# Antibody Fv substitutions against ribosomal protein uL29

The target is large ribosomal subunit protein uL29 from Bacteroidota: MKASVVREMTTQEIKEQLEELKLTYSKTKMGHTISPLENPLELKKARKNIARLSTELRSRQLTSEQQ

The starting Fv, numbered sequentially along each chain: VH: QVQLQESGPGLVKPSETLSLTCTVSGGSMSSDLWSWIRQPPGKGLEWIGYIYGKDGTDYNPSLKSRVTISVDTAKNQFSLNLNSVTAADTAVYYCAREGLDKDEDGDTVELEDVWGQGTPVTVSS VL: DIVMTQSPLSLPVTPGEPASMSCRSSQSLVDSDGNNELDWYLQKPGQSPQLLIYLASNRASGVSDRFSGSGSGTNFTLKISRVEAEDVGVYYCMQSQNDPLTFGPGTKVDIK

Modelled complex:
């Protein structure tokens, strides 16, 4: 998910996507624990995606509070 | 908050095993990505491998036949063993952690990228 | 292996002026989600590397907004809008598109 695409999302869409990504990340970590682990790179990529959505959401909340 | 410190011998003889330990403080080791990286003198950085969970490992193919990364959660440590070393293995060795952390408000989640200070290792007769 | 190259290898700068450096990869760094798996690190003298930019353009926590990253595919740029004395060090790009993870040779930034 590119940064420019995230800017085009509504705040509600960002919240929903962030919750879905956090759930998927948690399930991937549990799969890692339960089954042979083939994809440490997937965990790395998931963390980056969660972080940039969280950053954009925080930026919008700060802007909204000023208006 | 999380701090990492490498430890181990600074001098290793050719053909022997290099063993390093990274001690983790200020946090738990569960579910994060724990890495070893090295930097030969005057050169750039080379990824050695990761460990996550108890036994999920991934190694640089150029080193895979000689390298083992392991974790001891009771001691809050993870380790590097590199067998059959040569002078080409002389480098500064870093341990690193990648994870997520909450910011000071607790609502925002951010990347946590923490490296140890590095430990120099020389392979010499 | 994905080969990473950087230019220039040495970049003398004057405090207060902008600086720019580039990174190229031998293969596309665009992943299946359309993200560029390219990160930038700074290694200050006598220190370990620290993350500056992830996914080509996102600043890590605590990184000054003087730093910006751009580019896509195989061609990436890091810019410093106004160089400060604390920006001295070696800047590495790193790809995480495929294993093994690989770093560029670095751009050494010095203040004249």

All structures and changes in binding described here are computed predictions, not measurements.

## 1. Light p.Asn35Ser

Light Asn35, in CDR-L1, hydrogen-bonds to target Asn49 and Arg52. With serine here, predicted binding stays about the same as in the starting design. The shorter side chain gives up those bonds and rests against target Met1, while heavy Tyr50 gains a hydrogen bond to the backbone of target Leu41. Gains and losses may cancel, and the starting design is kept.

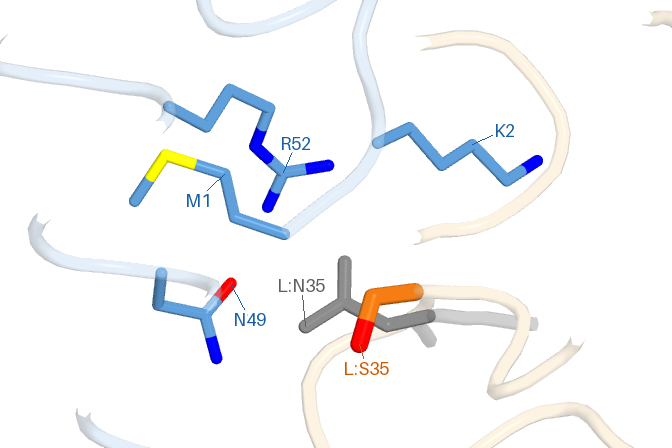
Light p.Asn35Ser near target Met1, Asn49 and Arg52, with the old side chain gray, the new one orange and target residues blue. Here and below, any dashes link polar atoms that lie close in one sampled model; the text follows the consensus of the predictions, so the two can differ.

## 2. Light p.Glu37Asp

Light Glu37, also in CDR-L1, lies against target Lys45 and forms a salt bridge with Lys48. Shortening it to aspartate is predicted to be detrimental to binding. Asp37 keeps the charge but pairs with Lys45 instead. Glutamate's extra methylene probably provides the reach to Lys48, apparently the more valuable partner, so Glu37 stays.

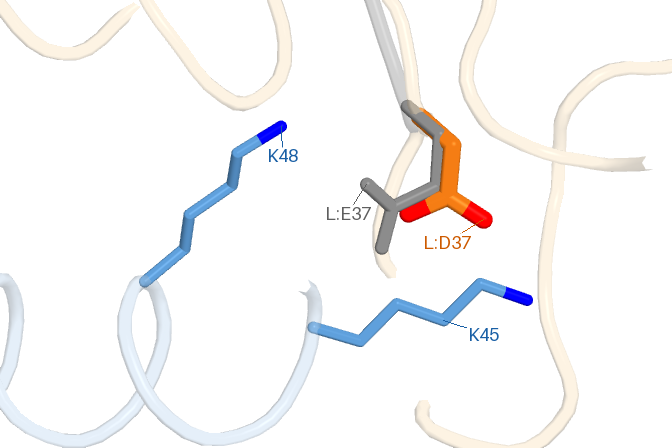
Light p.Glu37Asp with target Lys45 and Lys48.

## 3. Heavy p.Asp58Gln and light p.Ser96Lys

Heavy Asp58, in CDR-H2, only grazes target Pro40. Light Ser96, in CDR-L3, contacts target Lys44 and hydrogen-bonds to Lys48. This variant shows a large loss in predicted affinity and is dropped. The complex cannot be modelled reliably, so the new contacts are unknown. Placing a long, positive side chain beside target lysines is a plausible cause, but neither substitution is tested alone.

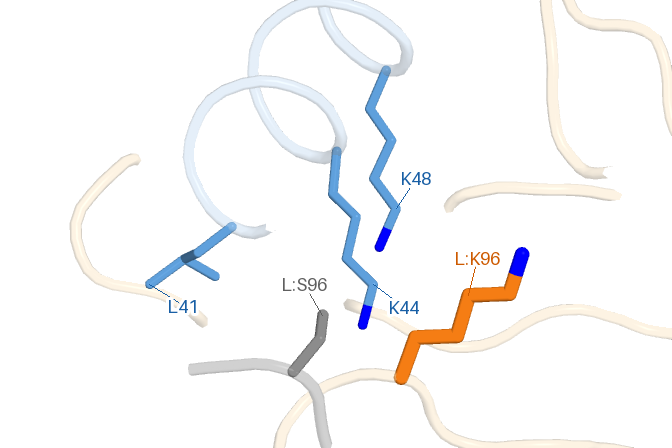
Light p.Ser96Lys with target Leu41, Lys44 and Lys48.

## 4. Heavy p.Val109Asn

Heavy Val109, in CDR-H3, sits against target Ile50, and its backbone hydrogen-bonds to Ser54. Asparagine leaves the Fv an about equally good binder in the prediction. Asn109 touches Ser54 but loses both original interactions, which suggests that neither is decisive. Val109 is retained.

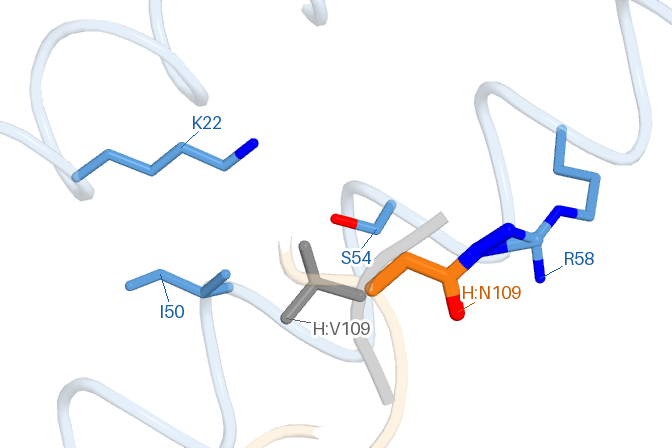
Heavy p.Val109Asn with target Ile50, Ser54 and Arg58.

## 5. Heavy p.Gly56His and light p.Ser57Thr

Neither heavy Gly56 in CDR-H2 nor light Ser57 in CDR-L2 has a consistent target contact. With both replaced, modelled binding is essentially unchanged. His56 brushes target Glu38 and Pro40, and Thr57 brushes Ala3. Both seem too peripheral to add much, and the pair is not carried forward.

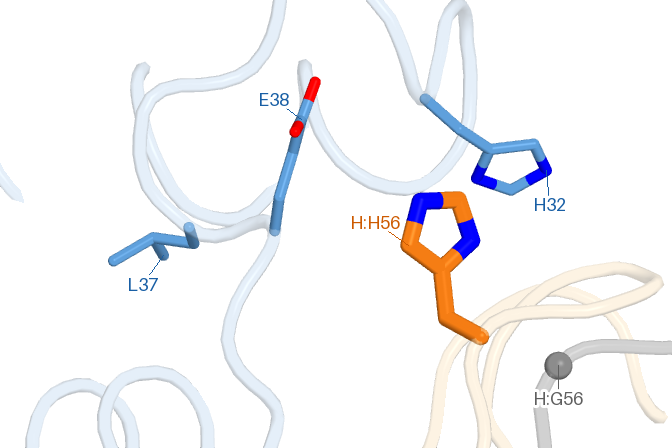
Heavy p.Gly56His with target His32, Leu37 and Glu38.

## 6. Light p.Asn58Trp

Light Asn58, in CDR-L2, rests against target Arg52. Tryptophan here is predicted to be roughly neutral for binding. The indole touches target Val6 and Thr55 as well as Arg52, but light Asn35 loses its bond to target Asn49, and light Ser96 its contact with target Lys44. Those losses may offset the added surface. Asn58 stays.

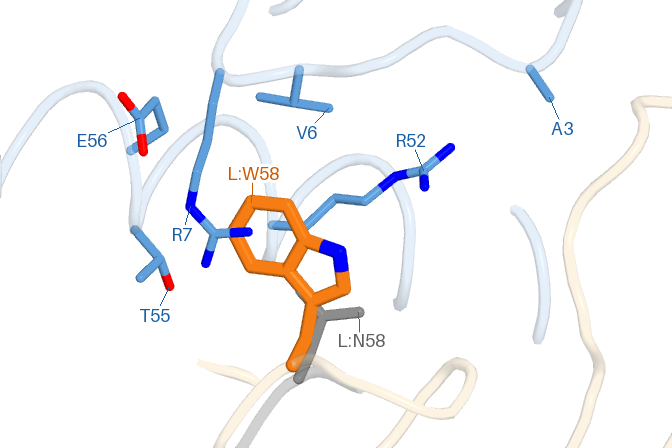
Light p.Asn58Trp with target Val6, Arg52 and Thr55.

## 7. Heavy p.Tyr52Glu and light p.Gln97Leu

Heavy Tyr52, in CDR-H2, lies against target His32, Leu37, Pro40 and Leu43. Light Gln97, in CDR-L3, skims target Leu41 and Lys45. The variant shows a gain in predicted affinity and becomes the best design so far.

Glu52 keeps the Leu43 contact, makes a backbone-mediated hydrogen bond with His32 and forms a salt bridge with target Arg47. Leu97 only grazes Leu41. The new charge pair is an attractive explanation, although this variant cannot separate the two substitutions.

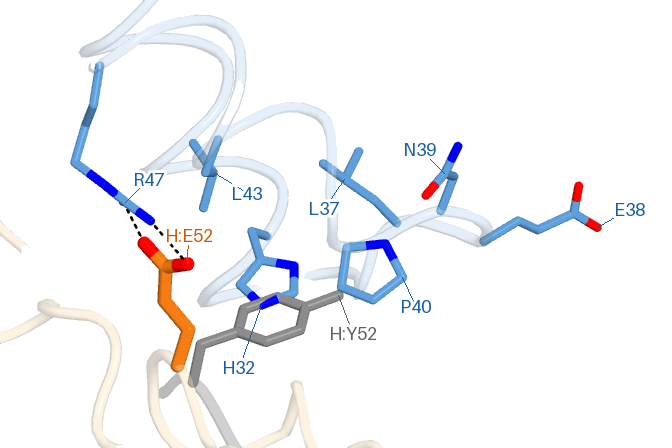
Heavy p.Tyr52Glu with target His32, Leu37, Pro40, Leu43 and Arg47.

## 8. Light p.Tyr54Gly and light p.Asp99Gly

Light Tyr54, a framework residue, lies against target Lys48 and Arg52 and hydrogen-bonds to the Arg52 backbone. Light Asp99, in CDR-L3, has only a glancing contact with target Leu41. The two glycines leave the Fv a much weaker predicted binder, with no dependable model of the complex. Removing the tyrosine ring probably strips away useful packing, but lost charge or extra flexibility at position 99 could contribute. Both are rejected.

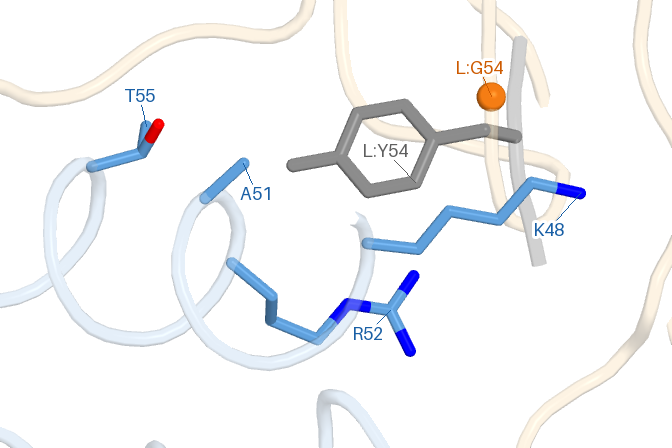
Light p.Tyr54Gly with target Lys48, Ala51 and Arg52.

## 9. Heavy p.Glu110Ile

Heavy Glu110, in CDR-H3, just reaches target Ala51. With isoleucine, predicted binding improves, making this the best design so far. Ile110 has the same marginal contact, so the contacts do not explain the gain. A beta-branched side chain might steady the loop, or removing an unpaired charge might lower the cost of shedding water.

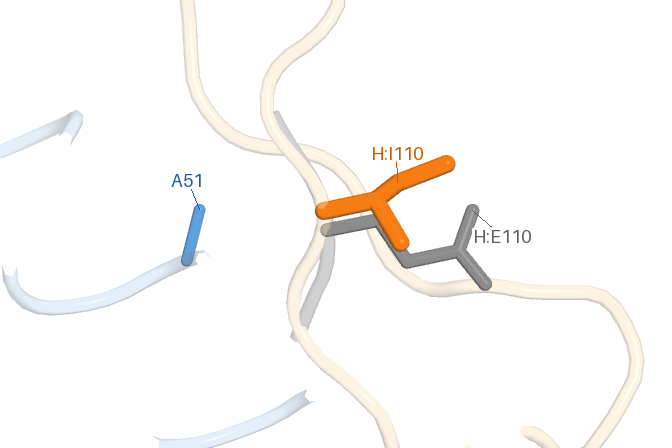
Heavy p.Glu110Ile with target Ala51.

## 10. Heavy p.Glu52Tyr

Heavy Glu52 currently touches target Pro40 and Leu43, hydrogen-bonds with His32 and pairs with Arg47. Restoring the original tyrosine is predicted to be detrimental to binding. Tyr52 keeps only the Leu43 contact. Since light Leu97 remains in place, this variant isolates position 52 and favors glutamate, probably for its salt bridge. Glu52 stays.

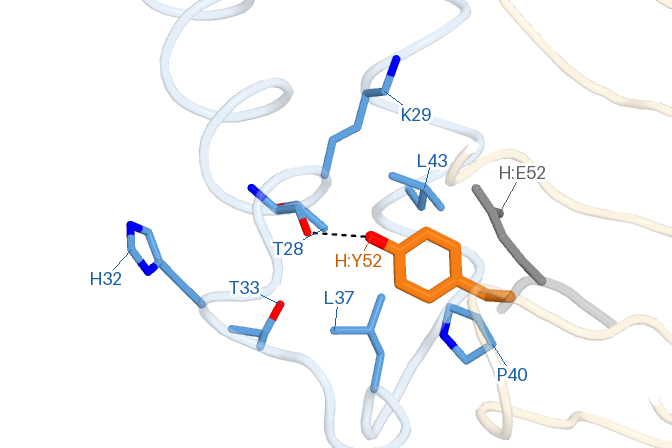
Heavy p.Glu52Tyr with target His32, Pro40 and Leu43.

## 11. Light p.Asp39Asn

Light Asp39, in CDR-L1, forms a salt bridge with target Lys48. Asparagine brings a large loss in computed affinity, and the Fv can no longer be placed reliably on the target. The amide is nearly the same size as the carboxylate, so the missing negative charge is the likely cause. As with light p.Glu37Asp, disturbing an acidic partner of Lys48 appears costly. Asp39 is retained.

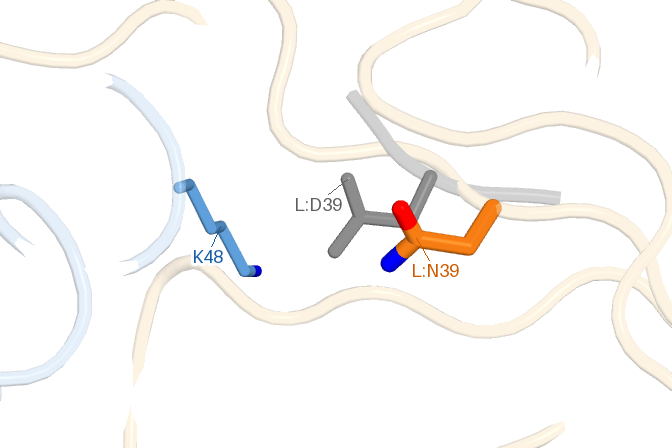
Light p.Asp39Asn with target Lys48.

## 12. Light p.Leu55Gln

Light Leu55, in CDR-L2, contacts target Lys48 and Arg52. Glutamine leaves the Fv about as good a binder in the model. Gln55 still touches Lys48 and hydrogen-bonds to target Asn49 and Arg52, while light Asn35 loses its own bond to Asn49. The new bonds may simply replace existing interactions, so Leu55 stays.

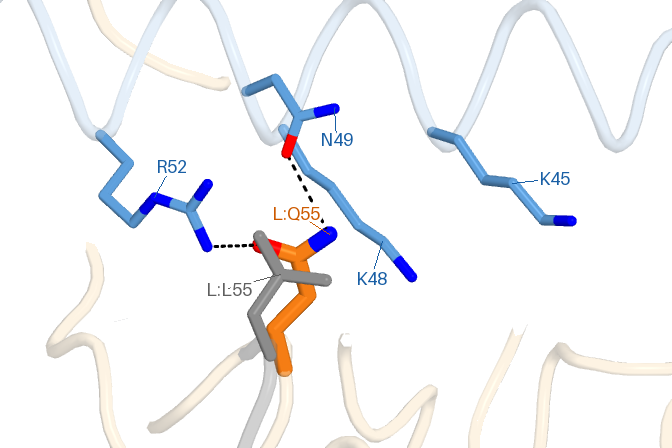
Light p.Leu55Gln with target Lys48, Asn49 and Arg52.

## 13. Heavy p.Glu52Trp and heavy p.Gly56Trp

In CDR-H2, heavy Glu52 pairs with target Arg47 and contacts His32, Pro40 and Leu43, while heavy Gly56 skims His32 and Pro40. With tryptophan at both positions, predicted binding deteriorates sharply. Trp52 touches target Thr28, Glu38 and Leu43, and Trp56 touches Pro40, but the Arg47 salt bridge is gone. That fits the tyrosine result, though crowding by Trp56 could also matter. Neither is kept.

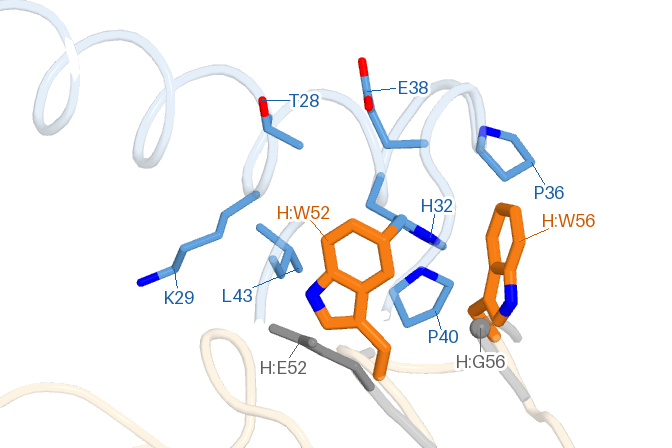
Heavy p.Glu52Trp and p.Gly56Trp with target Thr28, His32, Glu38, Pro40 and Leu43.

## 14. Light p.Asn35Ser

Light Asn35 still hydrogen-bonds to target Asn49 and Arg52, in an Fv that now carries heavy Glu52, heavy Ile110 and light Leu97. Here serine is predicted to be beneficial for binding, and the variant becomes the best design so far.

As in variant 1, Ser35 meets target Met1 and heavy Tyr50 bonds to the target Leu41 backbone. This time, light Asp31 also forms a salt bridge with target Lys45. Serine may let CDR-L1 settle differently in this background, which would explain why the same substitution was neutral earlier.

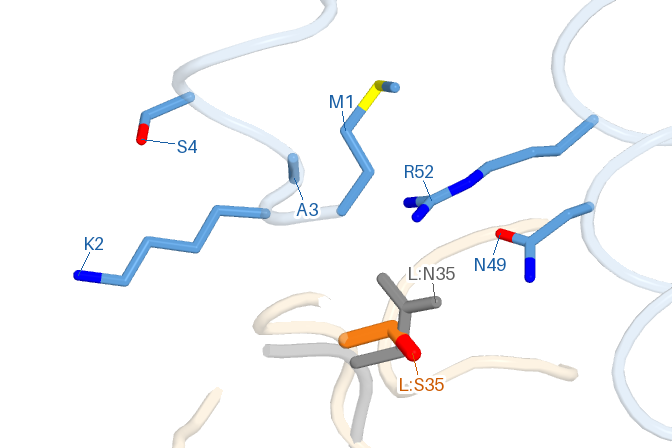
Light p.Asn35Ser with target Met1, Lys2, Asn49 and Arg52.

## 15. Heavy p.Thr108His

Heavy Thr108, in CDR-H3, lies against target Ser54 and Arg58. Histidine gives no clear change in predicted affinity. His108 keeps those contacts and adds a hydrogen bond to target Thr55, but neighboring heavy Val109 loses touch with target Ile50. The effects may balance, and Thr108 stays.

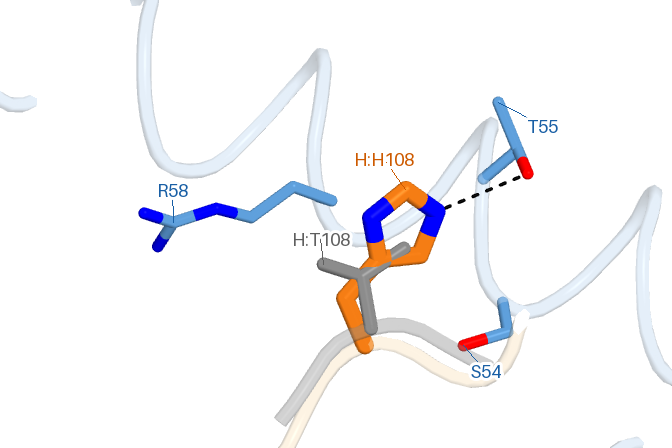
Heavy p.Thr108His with target Ser54, Thr55 and Arg58.

## 16. Light p.Leu97Asn

Light Leu97 now hydrogen-bonds to target Lys45 through its backbone. Asparagine leaves the Fv an about equally good predicted binder. Asn97 keeps that bond and adds a side-chain hydrogen bond to Lys45, which may be worth little more than the bonds to water it replaces. Leucine is kept, although the position seems tolerant.

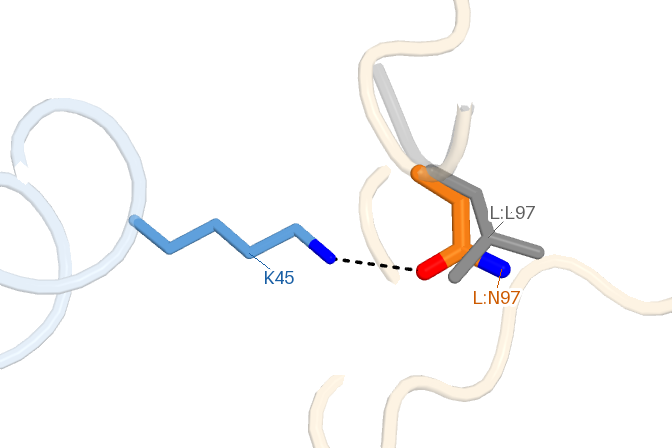
Light p.Leu97Asn with target Lys45.

## 17. Light p.Asn58Asp

Light Asn58 still rests against target Arg52. With aspartate, computed binding remains about the same. Asp58 forms a salt bridge with Arg52, but light Tyr54 loses its packing and hydrogen bond with that residue. As with tryptophan here, new interactions appear to come at the expense of others. Asn58 stays.

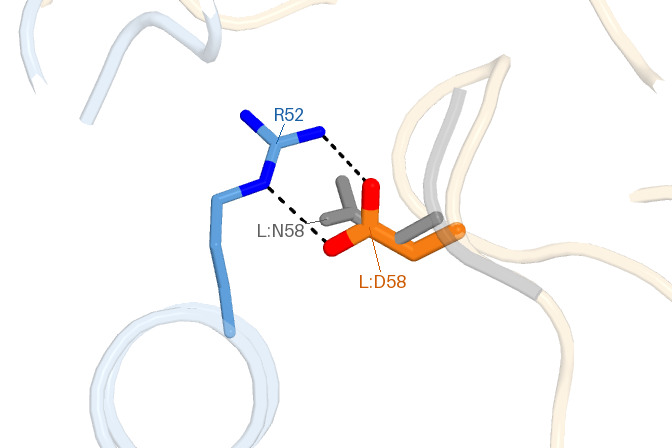
Light p.Asn58Asp with target Arg52.

## The best design overall

Variant 14 is the best overall, carrying heavy p.Tyr52Glu and p.Glu110Ile with light p.Asn35Ser and p.Gln97Leu. It is predicted to bind far better than the starting design, with moderate confidence in the modelled interface.

Its sequence: VH: QVQLQESGPGLVKPSETLSLTCTVSGGSMSSDLWSWIRQPPGKGLEWIGYIEGKDGTDYNPSLKSRVTISVDTAKNQFSLNLNSVTAADTAVYYCAREGLDKDEDGDTVILEDVWGQGTPVTVSS VL: DIVMTQSPLSLPVTPGEPASMSCRSSQSLVDSDGSNELDWYLQKPGQSPQLLIYLASNRASGVSDRFSGSGSGTNFTLKISRVEAEDVGVYYCMQSLNDPLTFGPGTKVDIK

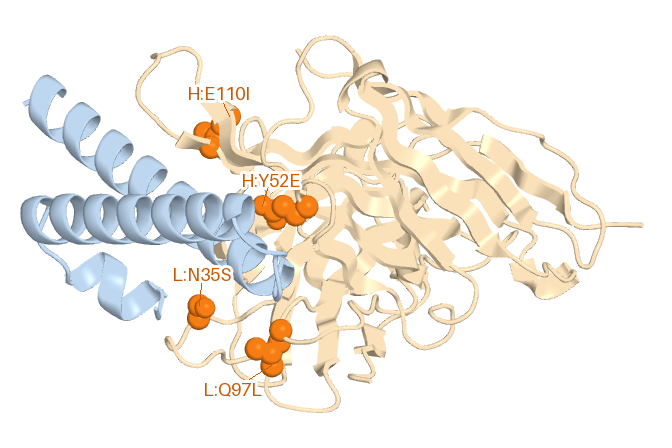
The final complex, with the target pale blue, the binder pale orange and side chains that differ from the start as orange spheres.

## What this target wants from a binder

The predictions favor well-placed acidic side chains facing the target's basic helical surface. Target Lys48 appears central, calling for aspartate at light 39 and the reach of glutamate at light 37, with light Ser96 adding a hydrogen bond. Heavy 52 favors glutamate, which pairs with target Arg47 and, in the final model, Lys29. Heavy Glu98, heavy Asp105 and light Asp31 pair with target Lys44, Arg58 and Lys45 respectively, though none is tested by substitution.

Packing surrounds these charges. Light Tyr54 lies across target Lys48, Ala51 and Arg52, and the untested heavy Leu100 meets target Tyr25, Arg47 and Ile50. The predictions also favor isoleucine over glutamate at heavy 110 and, in the improved background, a small serine at light 35. Light 55, 58 and 97 and heavy 108 and 109 accept the alternatives tried without a clear gain.

The modelled results argue against neutralizing or shortening the acidic partners of target Lys48, and against aromatics at heavy 52. Lysine at light 96 and glycine at light 54 also look risky, although each is tested only alongside another substitution. Extra contacts at the rim bring little predicted benefit, probably because they tend to displace existing ones.